The target was an ADP-ribosylglycohydrolase family protein from Cyanophyceae.

Target sequence: MRILPLVYNYKNVEFPELIQQVHDCSCITHGHLRSQMACGIYISIAICLLQGLEVKKAYLQGIENIQQIYSQEKYAGEISRFRKVLGGEIETLPVTRIHAGGYVLDTLEASLWCLLTTNSFAEAVLKAVNLGEDTDTTGAVTGGLAGIYYGIENLPKEWIEVIARKDDIVNLANRLQTAIW

Starting nanobody, numbered sequentially rather than by an antibody scheme: QVQLQESGGGTVQPGGSLKLSCSAAPEGSVFLYLMGWFRQAPGQEREFVAGIRLFYGTTYYADSVKGRFTISRDNAMNAVYLQMNSVKAEDTAVYYCAARRFYRSDYPASNFDYWGQGTQVTVSS

Predicted starting complex, target first:
Amino acid sequence: MRILPLVYNYKNVEFPELIQQVHDCSCITHGHLRSQMACGIYISIAICLLQGLEVKKAYLQGIENIQQIYSQEKYAGEISRFRKVLGGEIETLPVTRIHAGGYVLDTLEASLWCLLTTNSFAEAVLKAVNLGEDTDTTGAVTGGLAGIYYGIENLPKEWIEVIARKDDIVNLANRLQTAIW
Amino acid sequence: QVQLQESGGGTVQPGGSLKLSCSAAPEGSVFLYLMGWFRQAPGQEREFVAGIRLFYGTTYYADSVKGRFTISRDNAMNAVYLQMNSVKAEDTAVYYCAARRFYRSDYPASNFDYWGQGTQVTVSS
């Protein structure tokens, strides 16, 4: 989750510069172009959620926005690997097509799928952890997007403490840093 | 660079059937979000006919062909087909295959990145 706070800087920098900051942050922990691209897509969608778009519209607008960066020749060798996400209908896939393994692309796909197929913060995170593989990482990445969308600060305090503790959120962010993201 | 190659055009009688094919080469080197068909009759603007999202299979049809034409794809995602049934004289046109790289919020012809050469379909008795 080190990259997620960068989403709050979207009003202060141009979109290409913000995506470069995301790639630089991702490079510290994961130096591969594919991991950088996954982080860029995640942040592009997170910005749209922060702007108040409905979850499906945020997904579609986020993947449309990122094309201004990832249509460049530099990314041509990797872009087709993101076809589940970039196809714009990931929420229509059956659970058998969603994997929560340690692979960065799987985590991106699973987090979006869980967010898009549920109607609350708790449902999204619970669905992510019930995928049965690297559930802590998938839960944390899903919780980042869901927290922005549902505004976790506006939930009753007792629900926040039952579902996620501040220490657990910090631990999830650290685990994301050491995991695929 | 993606190249689109149409085939299957020809002459068909009213009420008959025809199947158009379009292949993309080289396969797999570029992400393609959407492929589809446009047509242009003499003296008219090019108009949308049908489209399919390559990975998900979601289909789109112009009202004028809905129920008569079916768009489909190869499971390997290297080709798309337009099955034209119950054809009418007004279906006579040059049919163009087109492809779009990324999701866009609309369908105007200016949003497609690659175009085929076109194949003639003539509906006559």

All structures and effects described here came from computation, and none was measured by experiment.

In the first step, the replacement F55D in CDR2 was predicted to reduce affinity sharply. The phenylalanine had rested against R83 and K84 on a target helix. Aspartate might seem a natural partner for these basic residues, but the variant had no reliable binding pose. In this background, the ring's contact with their long side chains may have been worth more than a complementary charge.

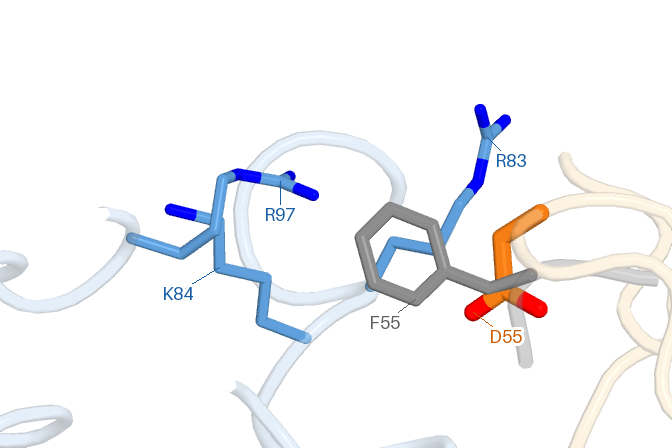
F55D beside target R83, K84 and R97, with the old side chain gray, the new one orange and target residues blue. Only one of the repeated predictions is pictured each time, with dashes for its possible hydrogen bonds; the text goes by what most predictions agree on, which may be fewer bonds.

The next step combined Y56W and T58R in CDR2 with Y103F in CDR3, and the result was far inferior by the score. Y56 had donated or accepted hydrogen bonds at the backbone of target K84 and I90, while lying against those residues and G87, E89 and L93. T58 had hydrogen-bonded to target E89, and Y103 had covered target L60, I63 and E64. The variant could not be placed with confidence, and the loss could not be assigned to any one replacement.

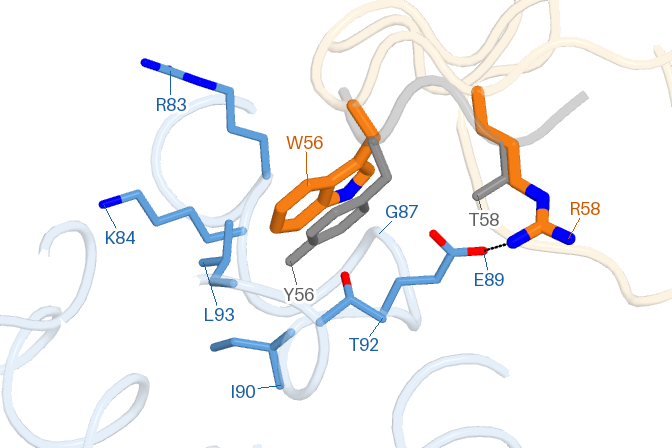
Y56W and T58R near target K84, G87, E89, I90 and L93.

With S29E, Y56V and R101L, one in each CDR, predicted affinity decreased greatly. S29 and R101 had only grazed target A76 and S71, respectively. Valine has neither the reach nor the hydroxyl of tyrosine, which made position 56 the likeliest reason that no convincing complex emerged, although the other replacements may have contributed.

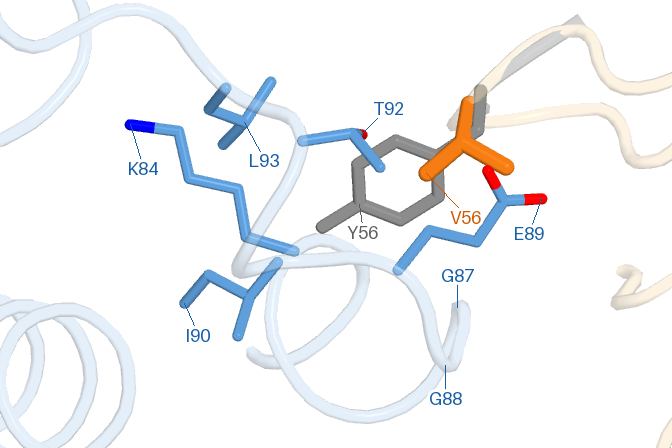
Y56V, laid onto the parent's pose, with target K84, G87, E89, I90 and L93.

Y56N alone was predicted to be very harmful, and again no dependable pose was found. Asparagine can form hydrogen bonds, but it is probably too short to reach the target backbone at K84 and I90, and it has no ring to fill the space toward target L93. This step isolated the tyrosine and indicated that a smaller polar group could not stand in for it.

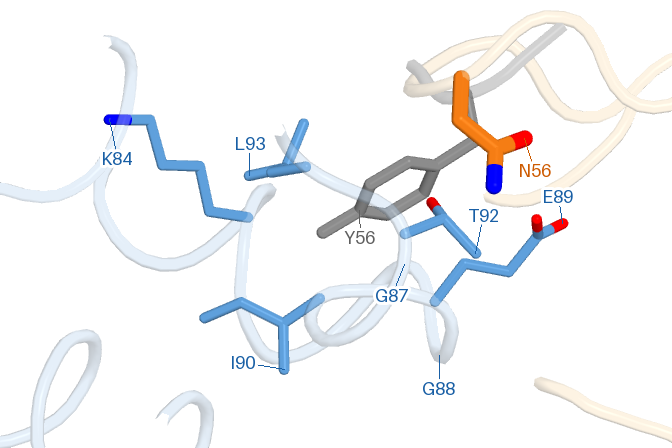
Y56N, laid onto the parent's pose, with target K84, G87, E89, I90 and L93.

The replacement S29D in CDR1 was expected to enhance affinity. Where serine had merely brushed target A76, aspartate formed a hydrogen bond with S80, one helical turn along. A carboxylate is a good acceptor for a serine hydroxyl, and it plausibly turned a marginal position into a useful one. This variant became the parent sequence.

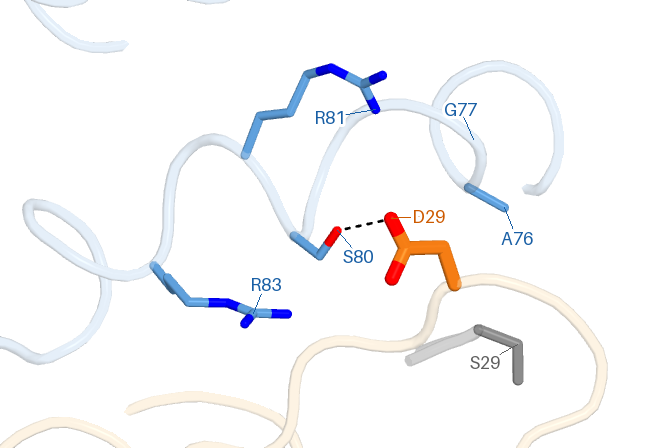
S29D with target A76, G77, S80, R81 and R83.

When R53V was introduced into CDR2, predicted affinity increased. The arginine had lain against target E89 and formed a salt bridge with it, whereas valine made only slight contact with G87 and E89. Hydrogen bonding between binder S105 and target E64 also disappeared. The contacts therefore did not explain the gain, though exposed salt bridges often contribute little once desolvation and side-chain ordering are paid for. V53 was carried forward.

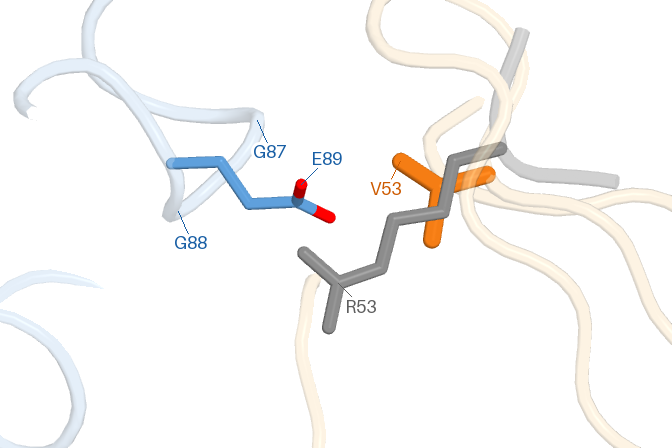
R53V with target G87, G88 and E89.

The CDR1 replacement Y33D gave a variant predicted to bind much more weakly, with no well-defined pose. The tyrosine had lain over target G87. Glycine leaves the backbone accessible to a flat ring, and aspartate probably both removed this cover and brought a charge to a surface with nothing to balance it.

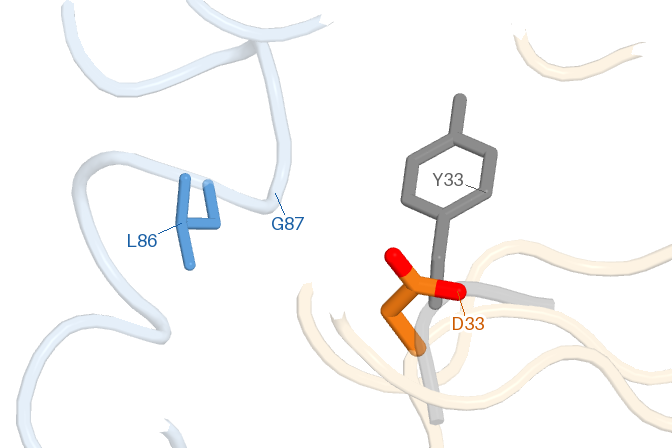
Y33D, laid onto the parent's pose, with target L86 and G87.

F55D was then tried in the parent sequence carrying D29 and V53, and was predicted to be harmless, though no improvement. The aspartate lost the ring's contact with target K84, but stayed against R83 and formed a salt bridge with it. The contrast with the first step suggested that the improved parent could hold its pose without the ring, letting the ion pair compensate. The cost of a replacement thus depended on its background. F55 was retained.

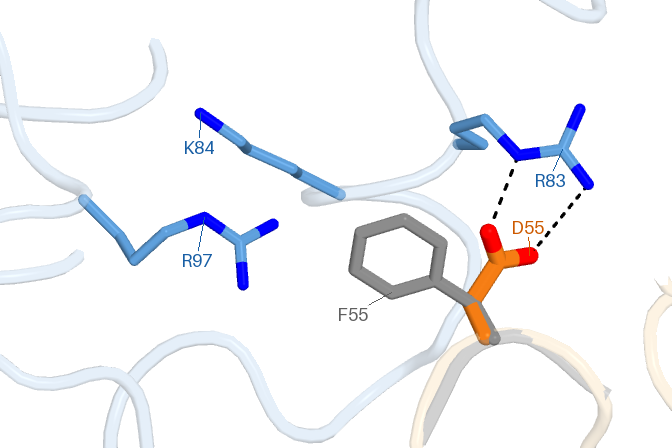
F55D with target R83, K84 and R97.

S105R in CDR3 left predicted affinity essentially unchanged. Serine and arginine alike were only in glancing contact with target E64, and no salt bridge formed. An opposite charge in the neighborhood was evidently not enough, and the replacement was not kept.

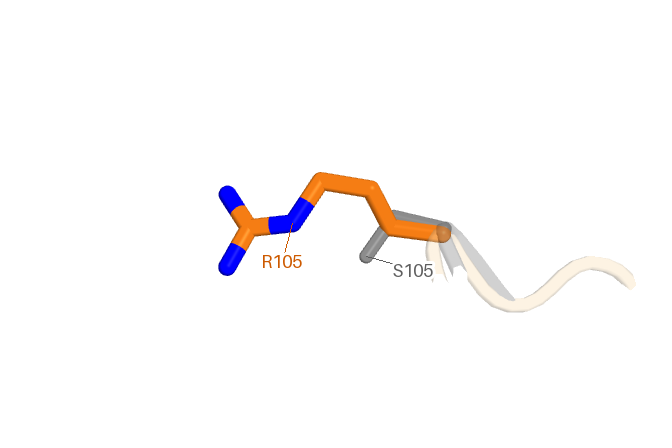
S105R, with no target residue close enough to be drawn.

Together, F55Q, R101L and R104H were expected to reduce affinity severely. Besides the contact of F55 with target R83 and K84, the parent sequence by now had R101 against target S71, hydrogen-bonded to its backbone, and R104 against target E64. No credible complex was obtained. Leucine cannot form a side-chain hydrogen bond, and histidine is shorter than arginine and mostly uncharged. Since position 55 had just tolerated aspartate, the CDR3 replacements were the more suspect, but neither was isolated.

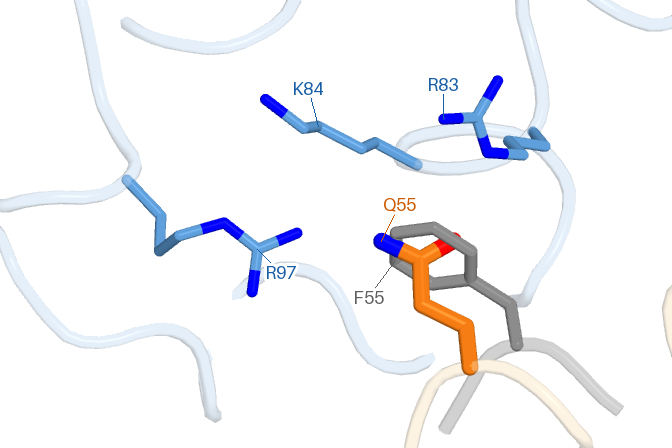
F55Q with target R83, K84 and R97.

The D29T variant was inferior by the score. In this parent's model, the aspartate lightly touched target A76, G77 and S80, without a steady hydrogen bond. Threonine touched only A76, and binder Y103 also lost its contact with target E64. Like the original serine, threonine seemed less able than aspartate to engage S80, and D29 stayed.

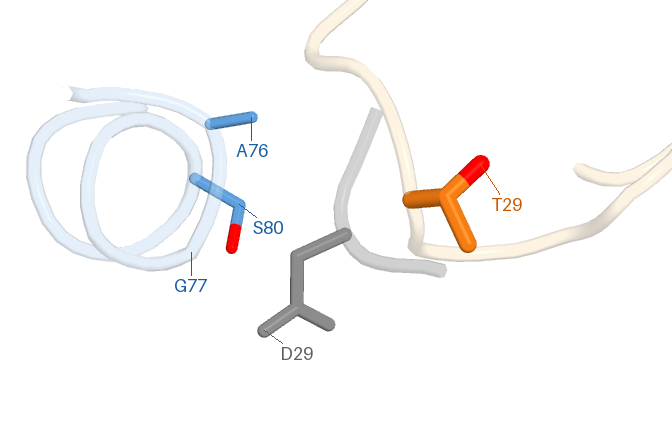
D29T with target A76, G77 and S80.

The step combining T58S in CDR2 with R100L and S105A in CDR3 was predicted to be helpful. Serine preserved the hydrogen bond from position 58 to target E89. Neither arginine nor leucine at 100 contacted the target consistently, and alanine at 105 skimmed target E64 as serine had. These contacts offered no explanation for the gain, and no single replacement could be credited. All three entered the parent sequence, in whose model D29 was again hydrogen-bonded to target S80.

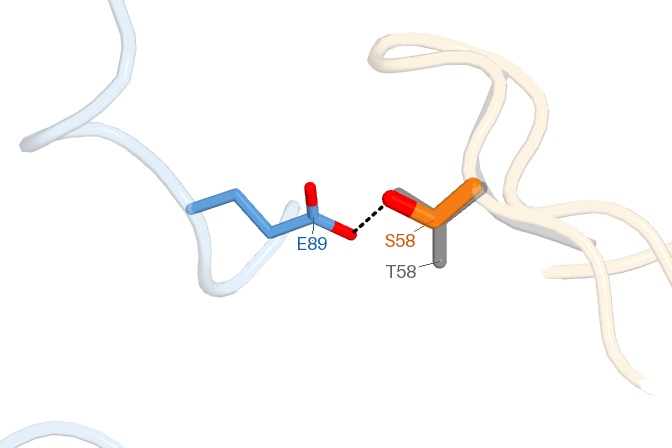
T58S with target E89.

With R101H, Y103R and A105Y in CDR3, the nanobody was predicted to bind far more weakly. Histidine at 101 lost the hydrogen bond to the target S71 backbone and made no lasting contact. Arginine at 103 still met target L60, but no longer I63 or E64, while tyrosine at 105 remained as peripheral as alanine. The losses at 101 and 103 probably accounted for the decline, the latter because a charged, flexible chain is a poor cover for a largely aliphatic patch.

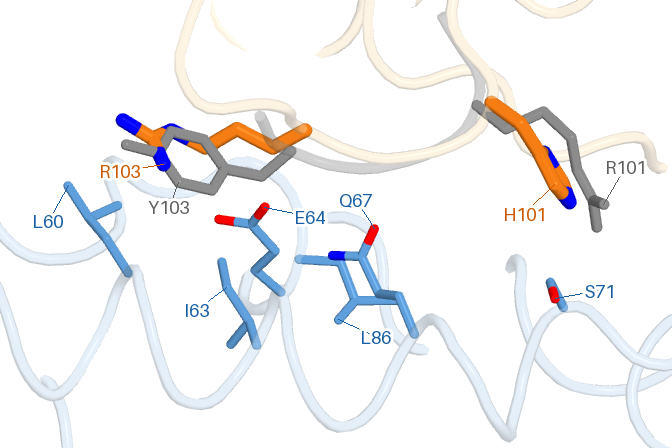
Y103R and R101H with target L60, I63, E64, Q67 and S71.

The combination of D29F, Y56F and R101K was predicted to be highly harmful and yielded no trustworthy pose. Each replacement altered a hydrogen-bonding group: the carboxylate that met target S80, the hydroxyl directed toward the target backbone at K84 and I90, and the guanidinium beside target S71. Although Y56F and R101K are conventionally conservative, keeping a ring or a charge need not preserve such bonds. Their individual costs remained unknown.

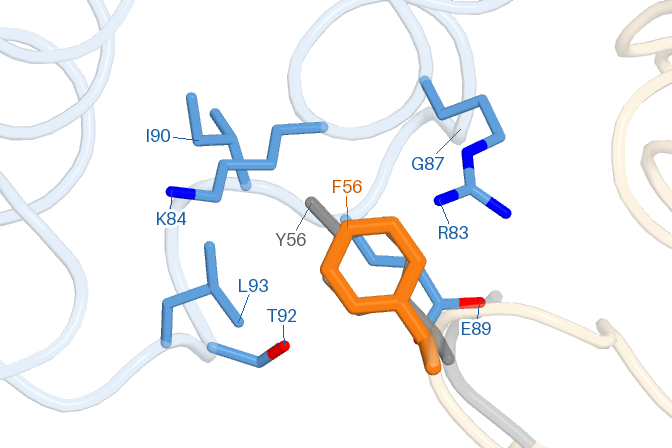
Y56F with target K84, G87, E89, I90 and L93.

For S58D in CDR2, predicted affinity decreased steeply, and the binding mode became uncertain. Serine, like threonine before it, had offered a hydroxyl to target E89. Aspartate would instead set one carboxylate against another, most likely exchanging a hydrogen bond for repulsion.

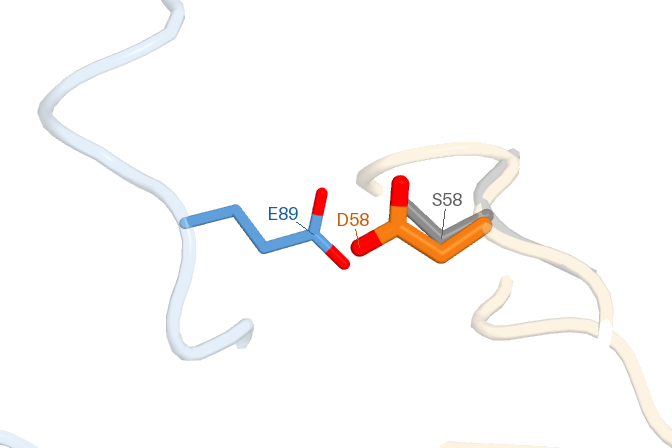
S58D, laid onto the parent's pose, with target E89.

Y33L in CDR1, with F102I and R104L in CDR3, was far inferior by the score. In the parent sequence, Y33 covered target G87, F102 lay among target Q67, S71 and I79, and R104 leaned on target E64. The variant had no secure pose. Branched aliphatic side chains may have been unable to reproduce the flat faces of the rings or the arginine's suitability for an acidic neighbor, but these effects could not be separated.

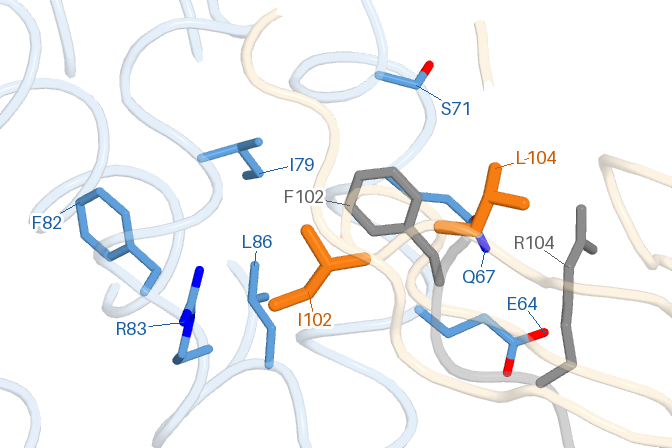
F102I and R104L, laid onto the parent's pose, with target E64, Q67, S71 and I79.

The best design carried S29D, R53V, T58S, R100L and S105A. It was far superior to the starting nanobody by the score, and its interface was predicted with confidence.

Final sequence: QVQLQESGGGTVQPGGSLKLSCSAAPEGDVFLYLMGWFRQAPGQEREFVAGIVLFYGSTYYADSVKGRFTISRDNAMNAVYLQMNSVKAEDTAVYYCAALRFYRADYPASNFDYWGQGTQVTVSS

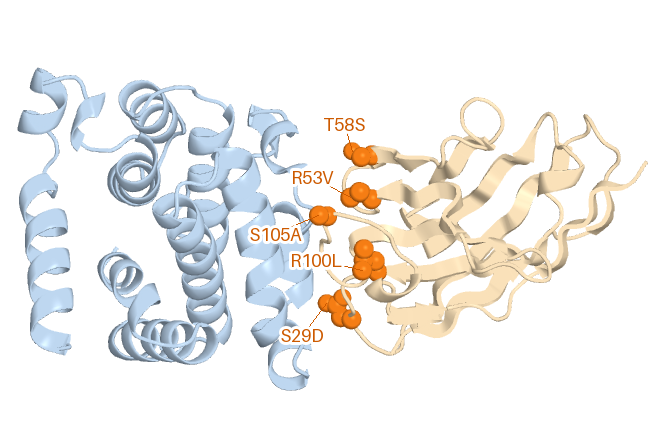
The final complex, with the target pale blue, the binder pale orange and the side chains that differ from the start as orange spheres.

On this mostly helical site, the predictions favored an interface carried by aromatic side chains. The best supported were binder Y56, reaching the target backbone at K84 and I90, and Y33, over target G87. Binder F31 lay on target I79, S80, R83 and L86 but was never varied. F102, near target Q67, S71 and I79, and Y103, on target L60, I63 and E64, were changed only in combinations, all unfavorable. Against target R83, position 55 accepted phenylalanine or, in the improved background only, aspartate.

Around these rings, the predictions favored aspartate at binder position 29 for target S80 and a small hydroxyl side chain at 58 for target E89. They also supported keeping R101 and R104 beside target S71 and E64, though only on the evidence of combined replacements. Valine was preferred to arginine at 53, and position 105 appeared permissive. The choices to avoid were small polar residues in place of Y33 or Y56, an acid facing target E89, and reliance on charge pairing alone, since neither salt bridge examined gave a predicted advantage.